The target is the Arabidopsis thaliana cytochrome b561, DM13 and DOMON domain-containing protein At5g54830.

Target sequence, possibly a single domain of the protein: SSLIGHESEFKMLQHQLRGVFTVVDDCSFRVSRFDMLSGSEVHWWGAMSSDFDNMTNDGFVISDQKLNQTFKNSSFIVRLLGNVTWDKLGVVSVWDLPTASDFGHVLLS

Starting antibody Fv, with the heavy (H:) and light (L:) chains each numbered sequentially: VH: QVQLQQSGPRLVRPSQTLSLTCAISGDSVSRNTAIWNWIRQSPSRGLEWLGYTYYRSKWFNDYAVSVKSRITVNPDTSRNQFTLQLNSVTPEDTALYYCARGTRHWAFDYWGQGTLVTVSS VL: QSALTQPASVSGSPGQSITISCTGTSSDVGNWNYVSWYQQHPDKAPKVLLYYVSNQPSGVSSRFSGSKSGNTASLTISGLQAEDQADYHCSSYTSSYTLVFGGGTKLTVL

Predicted starting complex, target first:
Amino acid sequence: SSLIGHESEFKMLQHQLRGVFTVVDDCSFRVSRFDMLSGSEVHWWGAMSSDFDNMTNDGFVISDQKLNQTFKNSSFIVRLLGNVTWDKLGVVSVWDLPTASDFGHVLLS
Amino acid sequence: QVQLQQSGPRLVRPSQTLSLTCAISGDSVSRNTAIWNWIRQSPSRGLEWLGYTYYRSKWFNDYAVSVKSRITVNPDTSRNQFTLQLNSVTPEDTALYYCARGTRHWAFDYWGQGTLVTVSS
Amino acid sequence: QSALTQPASVSGSPGQSITISCTGTSSDVGNWNYVSWYQQHPDKAPKVLLYYVSNQPSGVSSRFSGSKSGNTASLTISGLQAEDQADYHCSSYTSSYTLVFGGGTKLTVL
């Protein structure tokens, strides 16, 4: 994918979310210097745009790795689900599913 | 102007299934920011959250540990309602049952009128 | 059996301020800001007064305020009025992905 090597900072919206997002390869990204206060059921979430209705109605889980704890200055690799490819994503969000809340996101286009 | 209207029997015999319905007006059971809950109240236990259903591209449920083996909460989009089914009831399930809408902050901002259910033989 | 501890009763006189505590653990009140307060008059359903510790829904008097420190959330009612006589309940989200309530506090206005 042409996105390999893409790097950007998360837009902070809620729960003190911070960090750097880097596309590593076709099926994974890295998160570094990651901070987040815990939410209720937090997922790595993908959608075509950061518009709220697009995120809630047409968004989808992009990784099995849940974010069910507080993070402080953490770095780790996140693997995409097998049916998820970078061309299907305009945004990657840290998303709390029951509350339909965007803690923060990166734009990929 | 959201209203939750409850219905269901007031008397249930031990070992039977308690079934209650919550009809929603002014909102949708599939609203992508809402969480639909059942809560009960008794003098001995106070308020007790039982479980929820909500829609986020698909339907999700969770239930209180104390009832998880016996409870089902189901949405019905065609009738814009959701139901509680509690199997194998005992007299300890006697309570005032409420349905309630949960918010994006896990608060209950609209409640039904309550249904007092007595479990006795 | 409630996971959250509230005093069984509190009382106050018209015009005074009172505070009701709601004490949980690091697995609920201490970890999350998903703490809410409800007022319940006799034979009525509960009504939300505060959510997210201190936020007021539309139509709720500014006399109701909330705070949290450690594992304890507090509801403060200022300018106490006769119609404030009711039961008060707190709730919190938990690490088990469930919700819990306090045991309730009966407020008497003398």

All structures and binding effects described here are computed predictions, and none has been measured.

## Mutant 1: L:Tyr93 to Val and L:Tyr97 to Phe

Changing L:Tyr93 to Val and L:Tyr97 to Phe, both in CDR-L3, is predicted to impair binding severely. In the starting design, L:Tyr93 lies against target Ser40 and hydrogen-bonds to its backbone, while L:Tyr97 contacts target Ser40 and Asn68 and hydrogen-bonds to the latter.

The mutant cannot be placed reliably on the target, so its contacts are unknown. Neither new side chain can form a hydrogen bond, which may matter beside these polar loops, but the two effects cannot be separated. The starting design is kept.

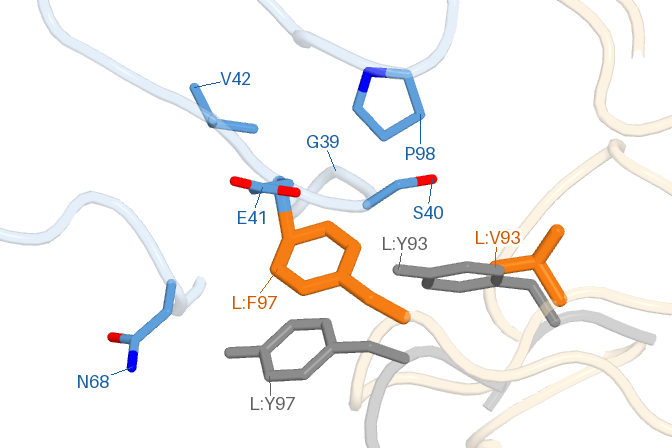
L:Tyr93 to Val and L:Tyr97 to Phe, with old side chains in gray, new ones in orange and target residues, including Ser40 and Asn68, in blue. Throughout, dashed lines are the polar contacts of just the one model drawn; the description keeps to bonds found in a majority of the models.

## Mutant 2: H:Ile35 to Val and L:Trp32 to Tyr

With H:Ile35 to Val in CDR-H1 and L:Trp32 to Tyr in CDR-L1, predicted affinity increases greatly. Valine preserves the packing that isoleucine had against target Pro98. The light-chain tryptophan rested on target Gly39, whereas tyrosine lies against target His15 and hydrogen-bonds to the backbone and side chain of Ser38.

Elsewhere, H:Tyr54 gains contact with target Leu97 and H:Phe60 with target Glu41. L:Tyr34 switches its hydrogen bond from target Asp96 to Gln14, and H:Trp106 loses its contacts with target Ser40. A smaller ring bearing a hydroxyl plausibly suits the Ser38 loop, although neither substitution is tested alone. Both are carried forward.

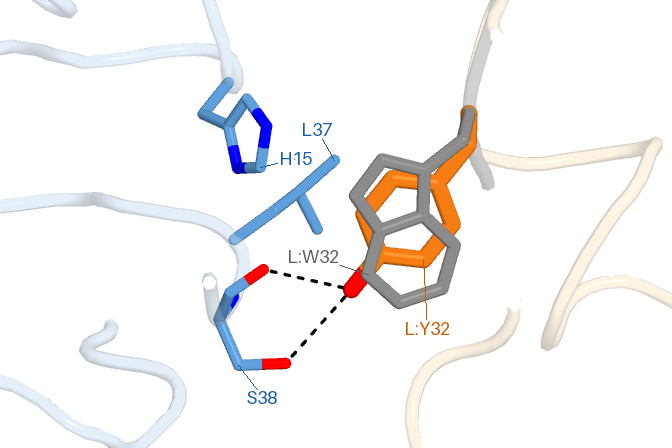
L:Trp32 to Tyr beside target His15, Leu37 and Ser38, with the old binder overlaid on the new pose.

## Mutant 3: L:Tyr34 to Trp

L:Tyr34 to Trp is strongly disfavored by the calculation. In the best design so far, this CDR-L1 tyrosine hydrogen-bonds to target Gln14 and His15 and sits against the histidine. No dependable bound model emerges for the mutant. Tryptophan is bulkier and lacks the hydroxyl, so it probably cannot reproduce that polar fit. Tyrosine stays.

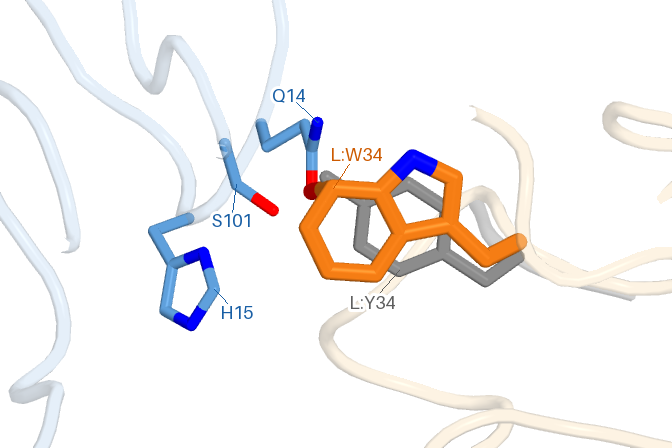
L:Tyr34 to Trp near target Gln14, His15 and Ser101, with the old binder superimposed on the new pose.

## Mutant 4: H:Phe60 to Asp

Predicted affinity decreases on changing H:Phe60 to Asp in CDR-H2. The phenylalanine ring lies against target Glu41 and Leu97. Aspartate gives up that packing and brings a negative charge close to Glu41, a likely source of repulsion.

H:Tyr52 picks up contacts with target Ser40 and Pro98, and H:Tyr54 gains a hydrogen bond to target Glu41. However, H:Val35 loses target Pro98 and H:Arg104 loses target Thr99. The gains apparently do not compensate, and the substitution is dropped.

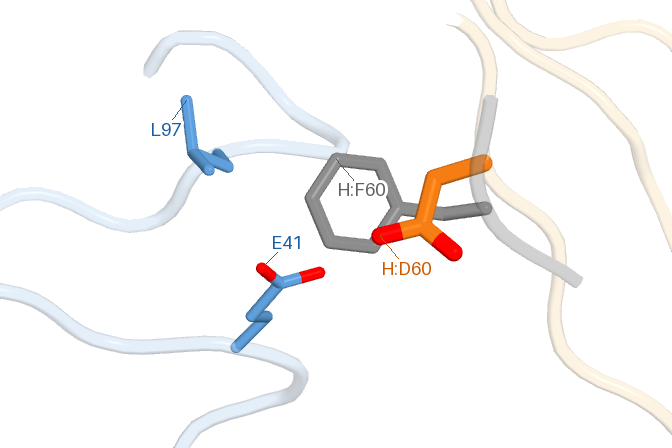
H:Phe60 to Asp with target Glu41 and Leu97.

## Mutant 5: H:Val35 to Phe

H:Val35 to Phe brings a large decrease in predicted affinity. Valine sits against target Pro98, as isoleucine did before it, but with phenylalanine the placement of the Fv becomes uncertain. Both branched aliphatic residues are accommodated, which suggests that the space beside the proline is too tight for an aromatic ring. Valine is retained.

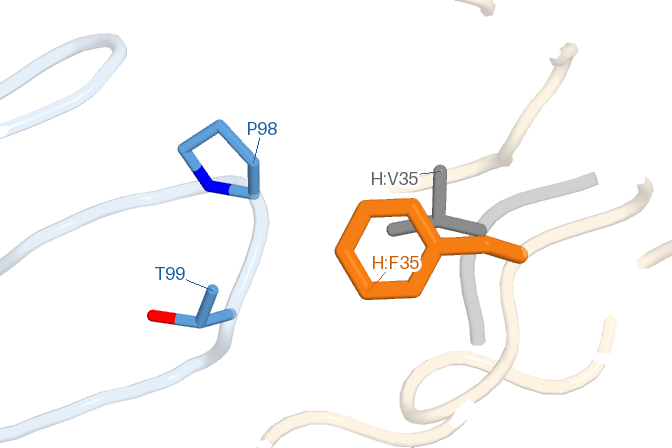
H:Val35 to Phe next to target Pro98 and Thr99.

## Mutant 6: H:Arg56 to Ile

The CDR-H2 substitution H:Arg56 to Ile is predicted to impair binding greatly. Arginine lies along target Leu97 and Pro98 and hydrogen-bonds to the backbone of each. Isoleucine offers hydrophobic surface but has neither the reach nor the donors to engage backbone carbonyls. That loss is a likely cause, though the mutant complex is too uncertain to confirm it. Arginine stays.

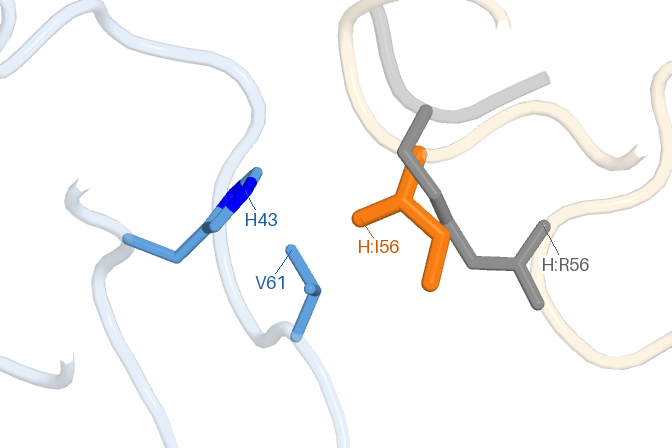
H:Arg56 to Ile with target His43 and Val61, the old binder being overlaid on the new pose.

## Mutant 7: H:Asn32 to Glu

The calculation strongly disfavors H:Asn32 to Glu in CDR-H1. Asparagine hydrogen-bonds to Asn57 in a target helix, whereas the longer, charged glutamate finds no consistent partner.

The Fv also shifts on the target. H:Ser57 now hydrogen-bonds to target Asn57 and H:Trp106 to target Ser40, but H:Asp62 approaches the like-charged target Glu41. H:Val35 loses target Pro98, while H:Tyr54 loses its packing and H:Arg56 its backbone hydrogen bond at target Leu97. The cost thus seems to extend well beyond the substituted site. Asparagine is kept.

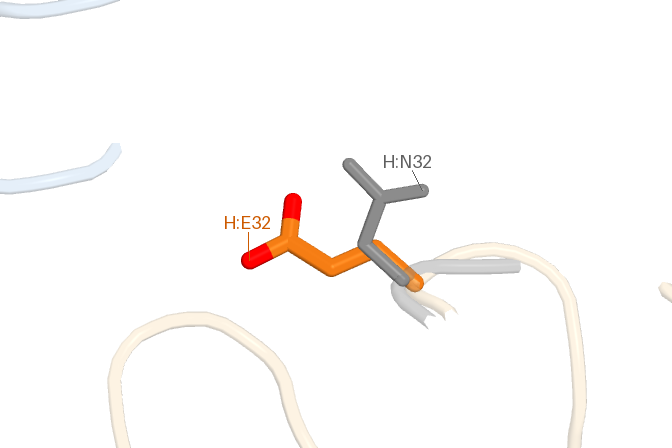
H:Asn32 to Glu, with the old binder overlaid on the new pose and no target residue near enough to draw.

## Mutant 8: H:Phe60 to Tyr

H:Phe60 to Tyr is predicted to improve binding. Tyrosine keeps the ring against target Glu41 and Leu97, and H:Trp106 regains packing with target Ser40. The added hydroxyl shows no hydrogen bond to the target, so the local contacts do not fully explain the gain. Together with the aspartate result, this suggests a preference for an uncharged aromatic residue here. H:Tyr60 joins the best design so far.

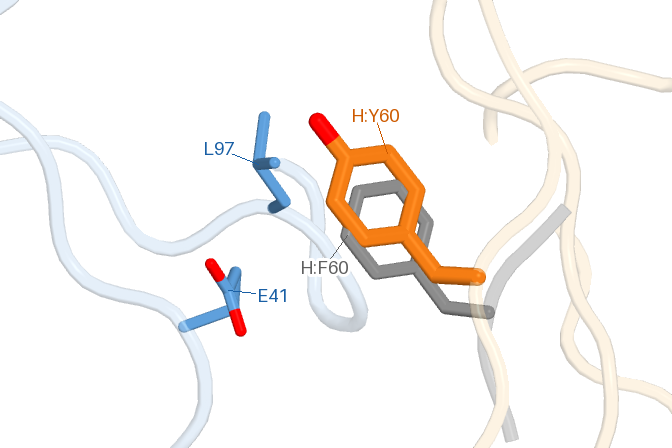
H:Phe60 to Tyr beside target Glu41 and Leu97.

## Mutant 9: L:Tyr97 to Asn

Predicted affinity is essentially unchanged by L:Tyr97 to Asn. In the best design so far, the tyrosine covers target Ser38 and Gly39 and hydrogen-bonds to the backbone of target Asn68. Asparagine instead contacts target Ser40, hydrogen-bonding to its backbone and side chain. The exchange appears to be roughly even, and the substitution is not adopted.

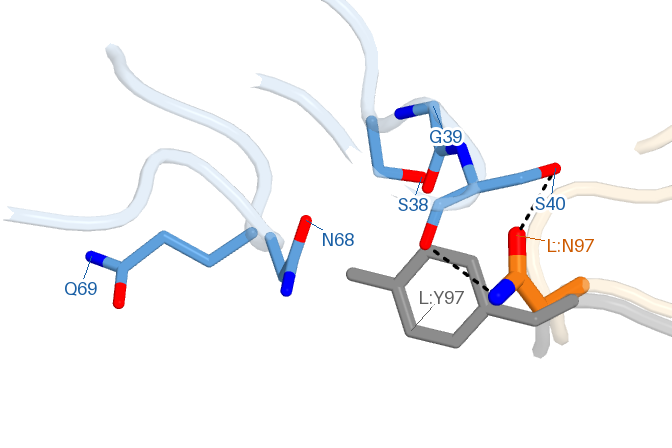
L:Tyr97 to Asn among target Ser38, Gly39, Ser40, Asn68 and Gln69.

## Mutant 10: H:Arg104 to Met

Changing H:Arg104 to Met in CDR-H3 sharply decreases predicted affinity. Arginine rests against target Phe52 and Thr99 and hydrogen-bonds to the target backbone at Thr99 and Ala100. The mutant yields no trustworthy binding arrangement. Methionine is also long and flexible, so the result points to the charged, hydrogen-bonding guanidinium group as the important feature. Arginine is retained.

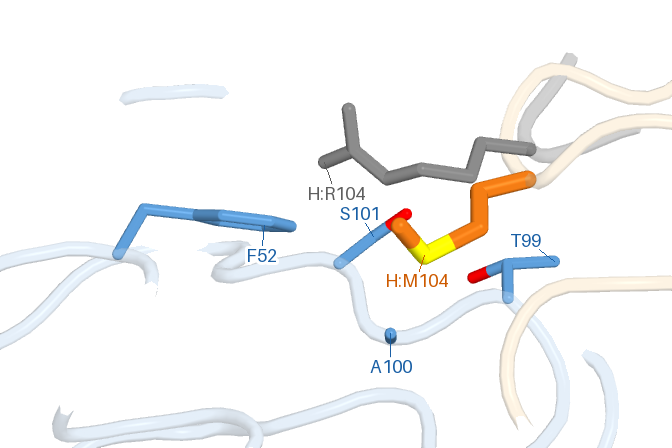
H:Arg104 to Met with target Phe52, Thr99, Ala100 and Ser101.

## Mutant 11: L:Tyr97 to His

L:Tyr97 to His is favored by the calculation. Histidine gives up the hydrogen bond to target Asn68 but keeps the packing on target Ser38 and Gly39 and extends it to Ser40. It also hydrogen-bonds to Ser38 and to the Gly39 backbone.

A compact polar ring may combine what tyrosine and asparagine each offer this stretch of loop, namely a flat surface and well-placed hydrogen-bonding atoms. L:His97 is carried forward.

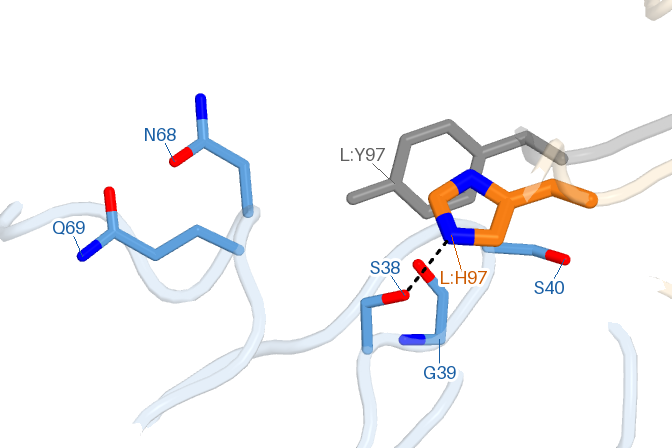
L:Tyr97 to His among target Ser38, Gly39, Ser40, Asn68 and Gln69.

## Mutant 12: H:Arg56 to Leu and L:His97 to Ser

Together, H:Arg56 to Leu and L:His97 to Ser are predicted to impair binding severely. They remove the arginine that holds the target backbone at Leu97 and Pro98 and the ring that spans target Ser38 to Ser40, and the resulting complex cannot be modelled with confidence. The earlier isoleucine mutant makes loss of the arginine a plausible cause, but the share due to serine is unknown. Neither substitution is kept.

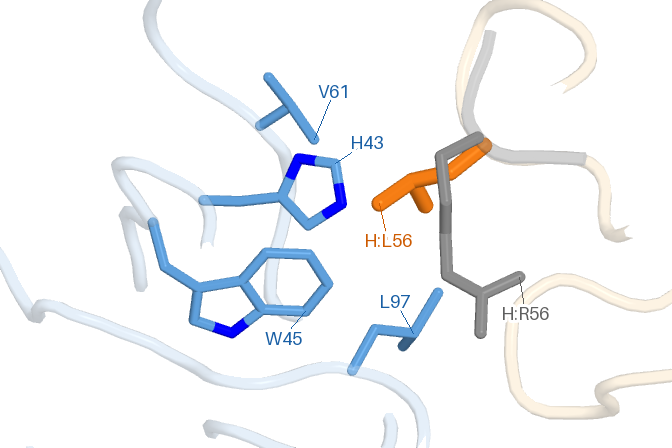
H:Arg56 to Leu with target His43, Trp45, Val61 and Leu97, the old binder being superimposed on the new pose.

## Mutant 13: H:Tyr54 to Trp

A steep decrease in predicted affinity follows from H:Tyr54 to Trp. This CDR-H2 tyrosine packs against target Leu97 and Pro98, a patch it shares with H:Arg56. The larger indole may crowd that patch, although there is no reliable mutant complex in which to check. Tyrosine stays.

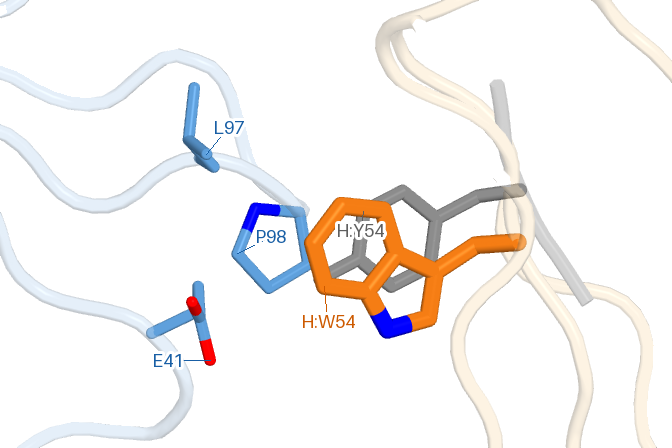
H:Tyr54 to Trp near target Glu41, Leu97 and Pro98.

## Mutant 14: H:Asn32 to Leu and L:Ser95 to Thr

The pairing of H:Asn32 to Leu with L:Ser95 to Thr is disfavored by the calculation. Leucine loses the hydrogen bond to target Asn57 and only grazes that residue and target Ala100. In CDR-L3, threonine has the same marginal contact with target Ser38 as serine. H:Arg104 gains packing against target Ala100.

The lost hydrogen bond is the likelier explanation and agrees with the glutamate result, but leucine is not tested alone. Both substitutions are dropped.

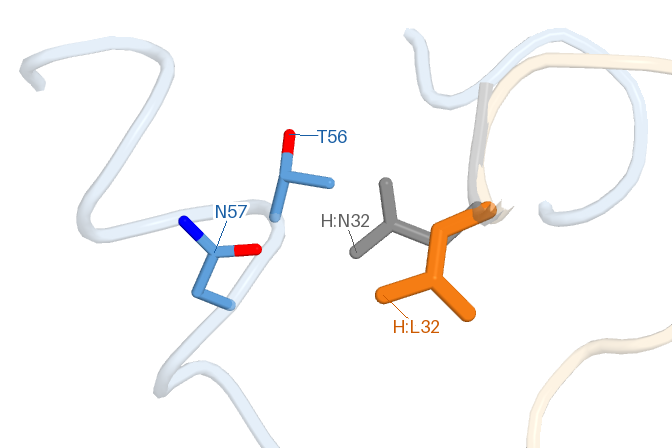
H:Asn32 to Leu beside target Thr56 and Asn57.

## The resulting design and the target's preferences

Mutant 11 is the best design overall, with a confidently modelled interface and predicted binding far better than the start. It carries H:Ile35 to Val, H:Phe60 to Tyr, L:Trp32 to Tyr and L:Tyr97 to His.

Final sequence: VH: QVQLQQSGPRLVRPSQTLSLTCAISGDSVSRNTAVWNWIRQSPSRGLEWLGYTYYRSKWYNDYAVSVKSRITVNPDTSRNQFTLQLNSVTPEDTALYYCARGTRHWAFDYWGQGTLVTVSS VL: QSALTQPASVSGSPGQSITISCTGTSSDVGNYNYVSWYQQHPDKAPKVLLYYVSNQPSGVSSRFSGSKSGNTASLTISGLQAEDQADYHCSSYTSSHTLVFGGGTKLTVL

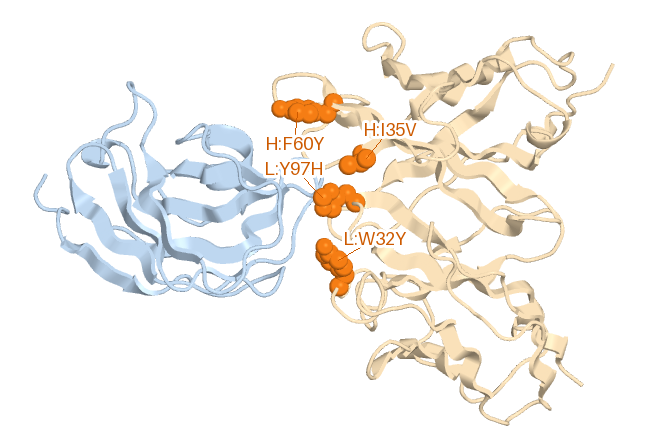
The whole final complex, with the target in pale blue, the binder in pale orange and side chains that differ from the start as orange spheres.

The predictions favor a heavy chain fitted closely around target Leu97 to Ala100. H:Arg56 and H:Arg104 supply long side chains that donate hydrogen bonds to its backbone. Packing comes from a small aliphatic residue at H:35, tyrosines at H:54 and H:60, and H:Trp106, which is never varied. A short neutral amide at H:32 suits target Asn57.

On the light chain, they favor polar rings of moderate size: L:Tyr34 at target Gln14 and His15, and L:Tyr32, L:Tyr93 and L:His97 along target Ser38 to Ser40. Support for L:Tyr32 and L:Tyr93 rests on their modelled contacts and on paired substitutions.

The calculations argue against hydrophobic replacements for either arginine, acidic residues near target Glu41, and loss of the amide at H:32. They also disfavor added aromatic bulk at H:35, H:54 and L:34.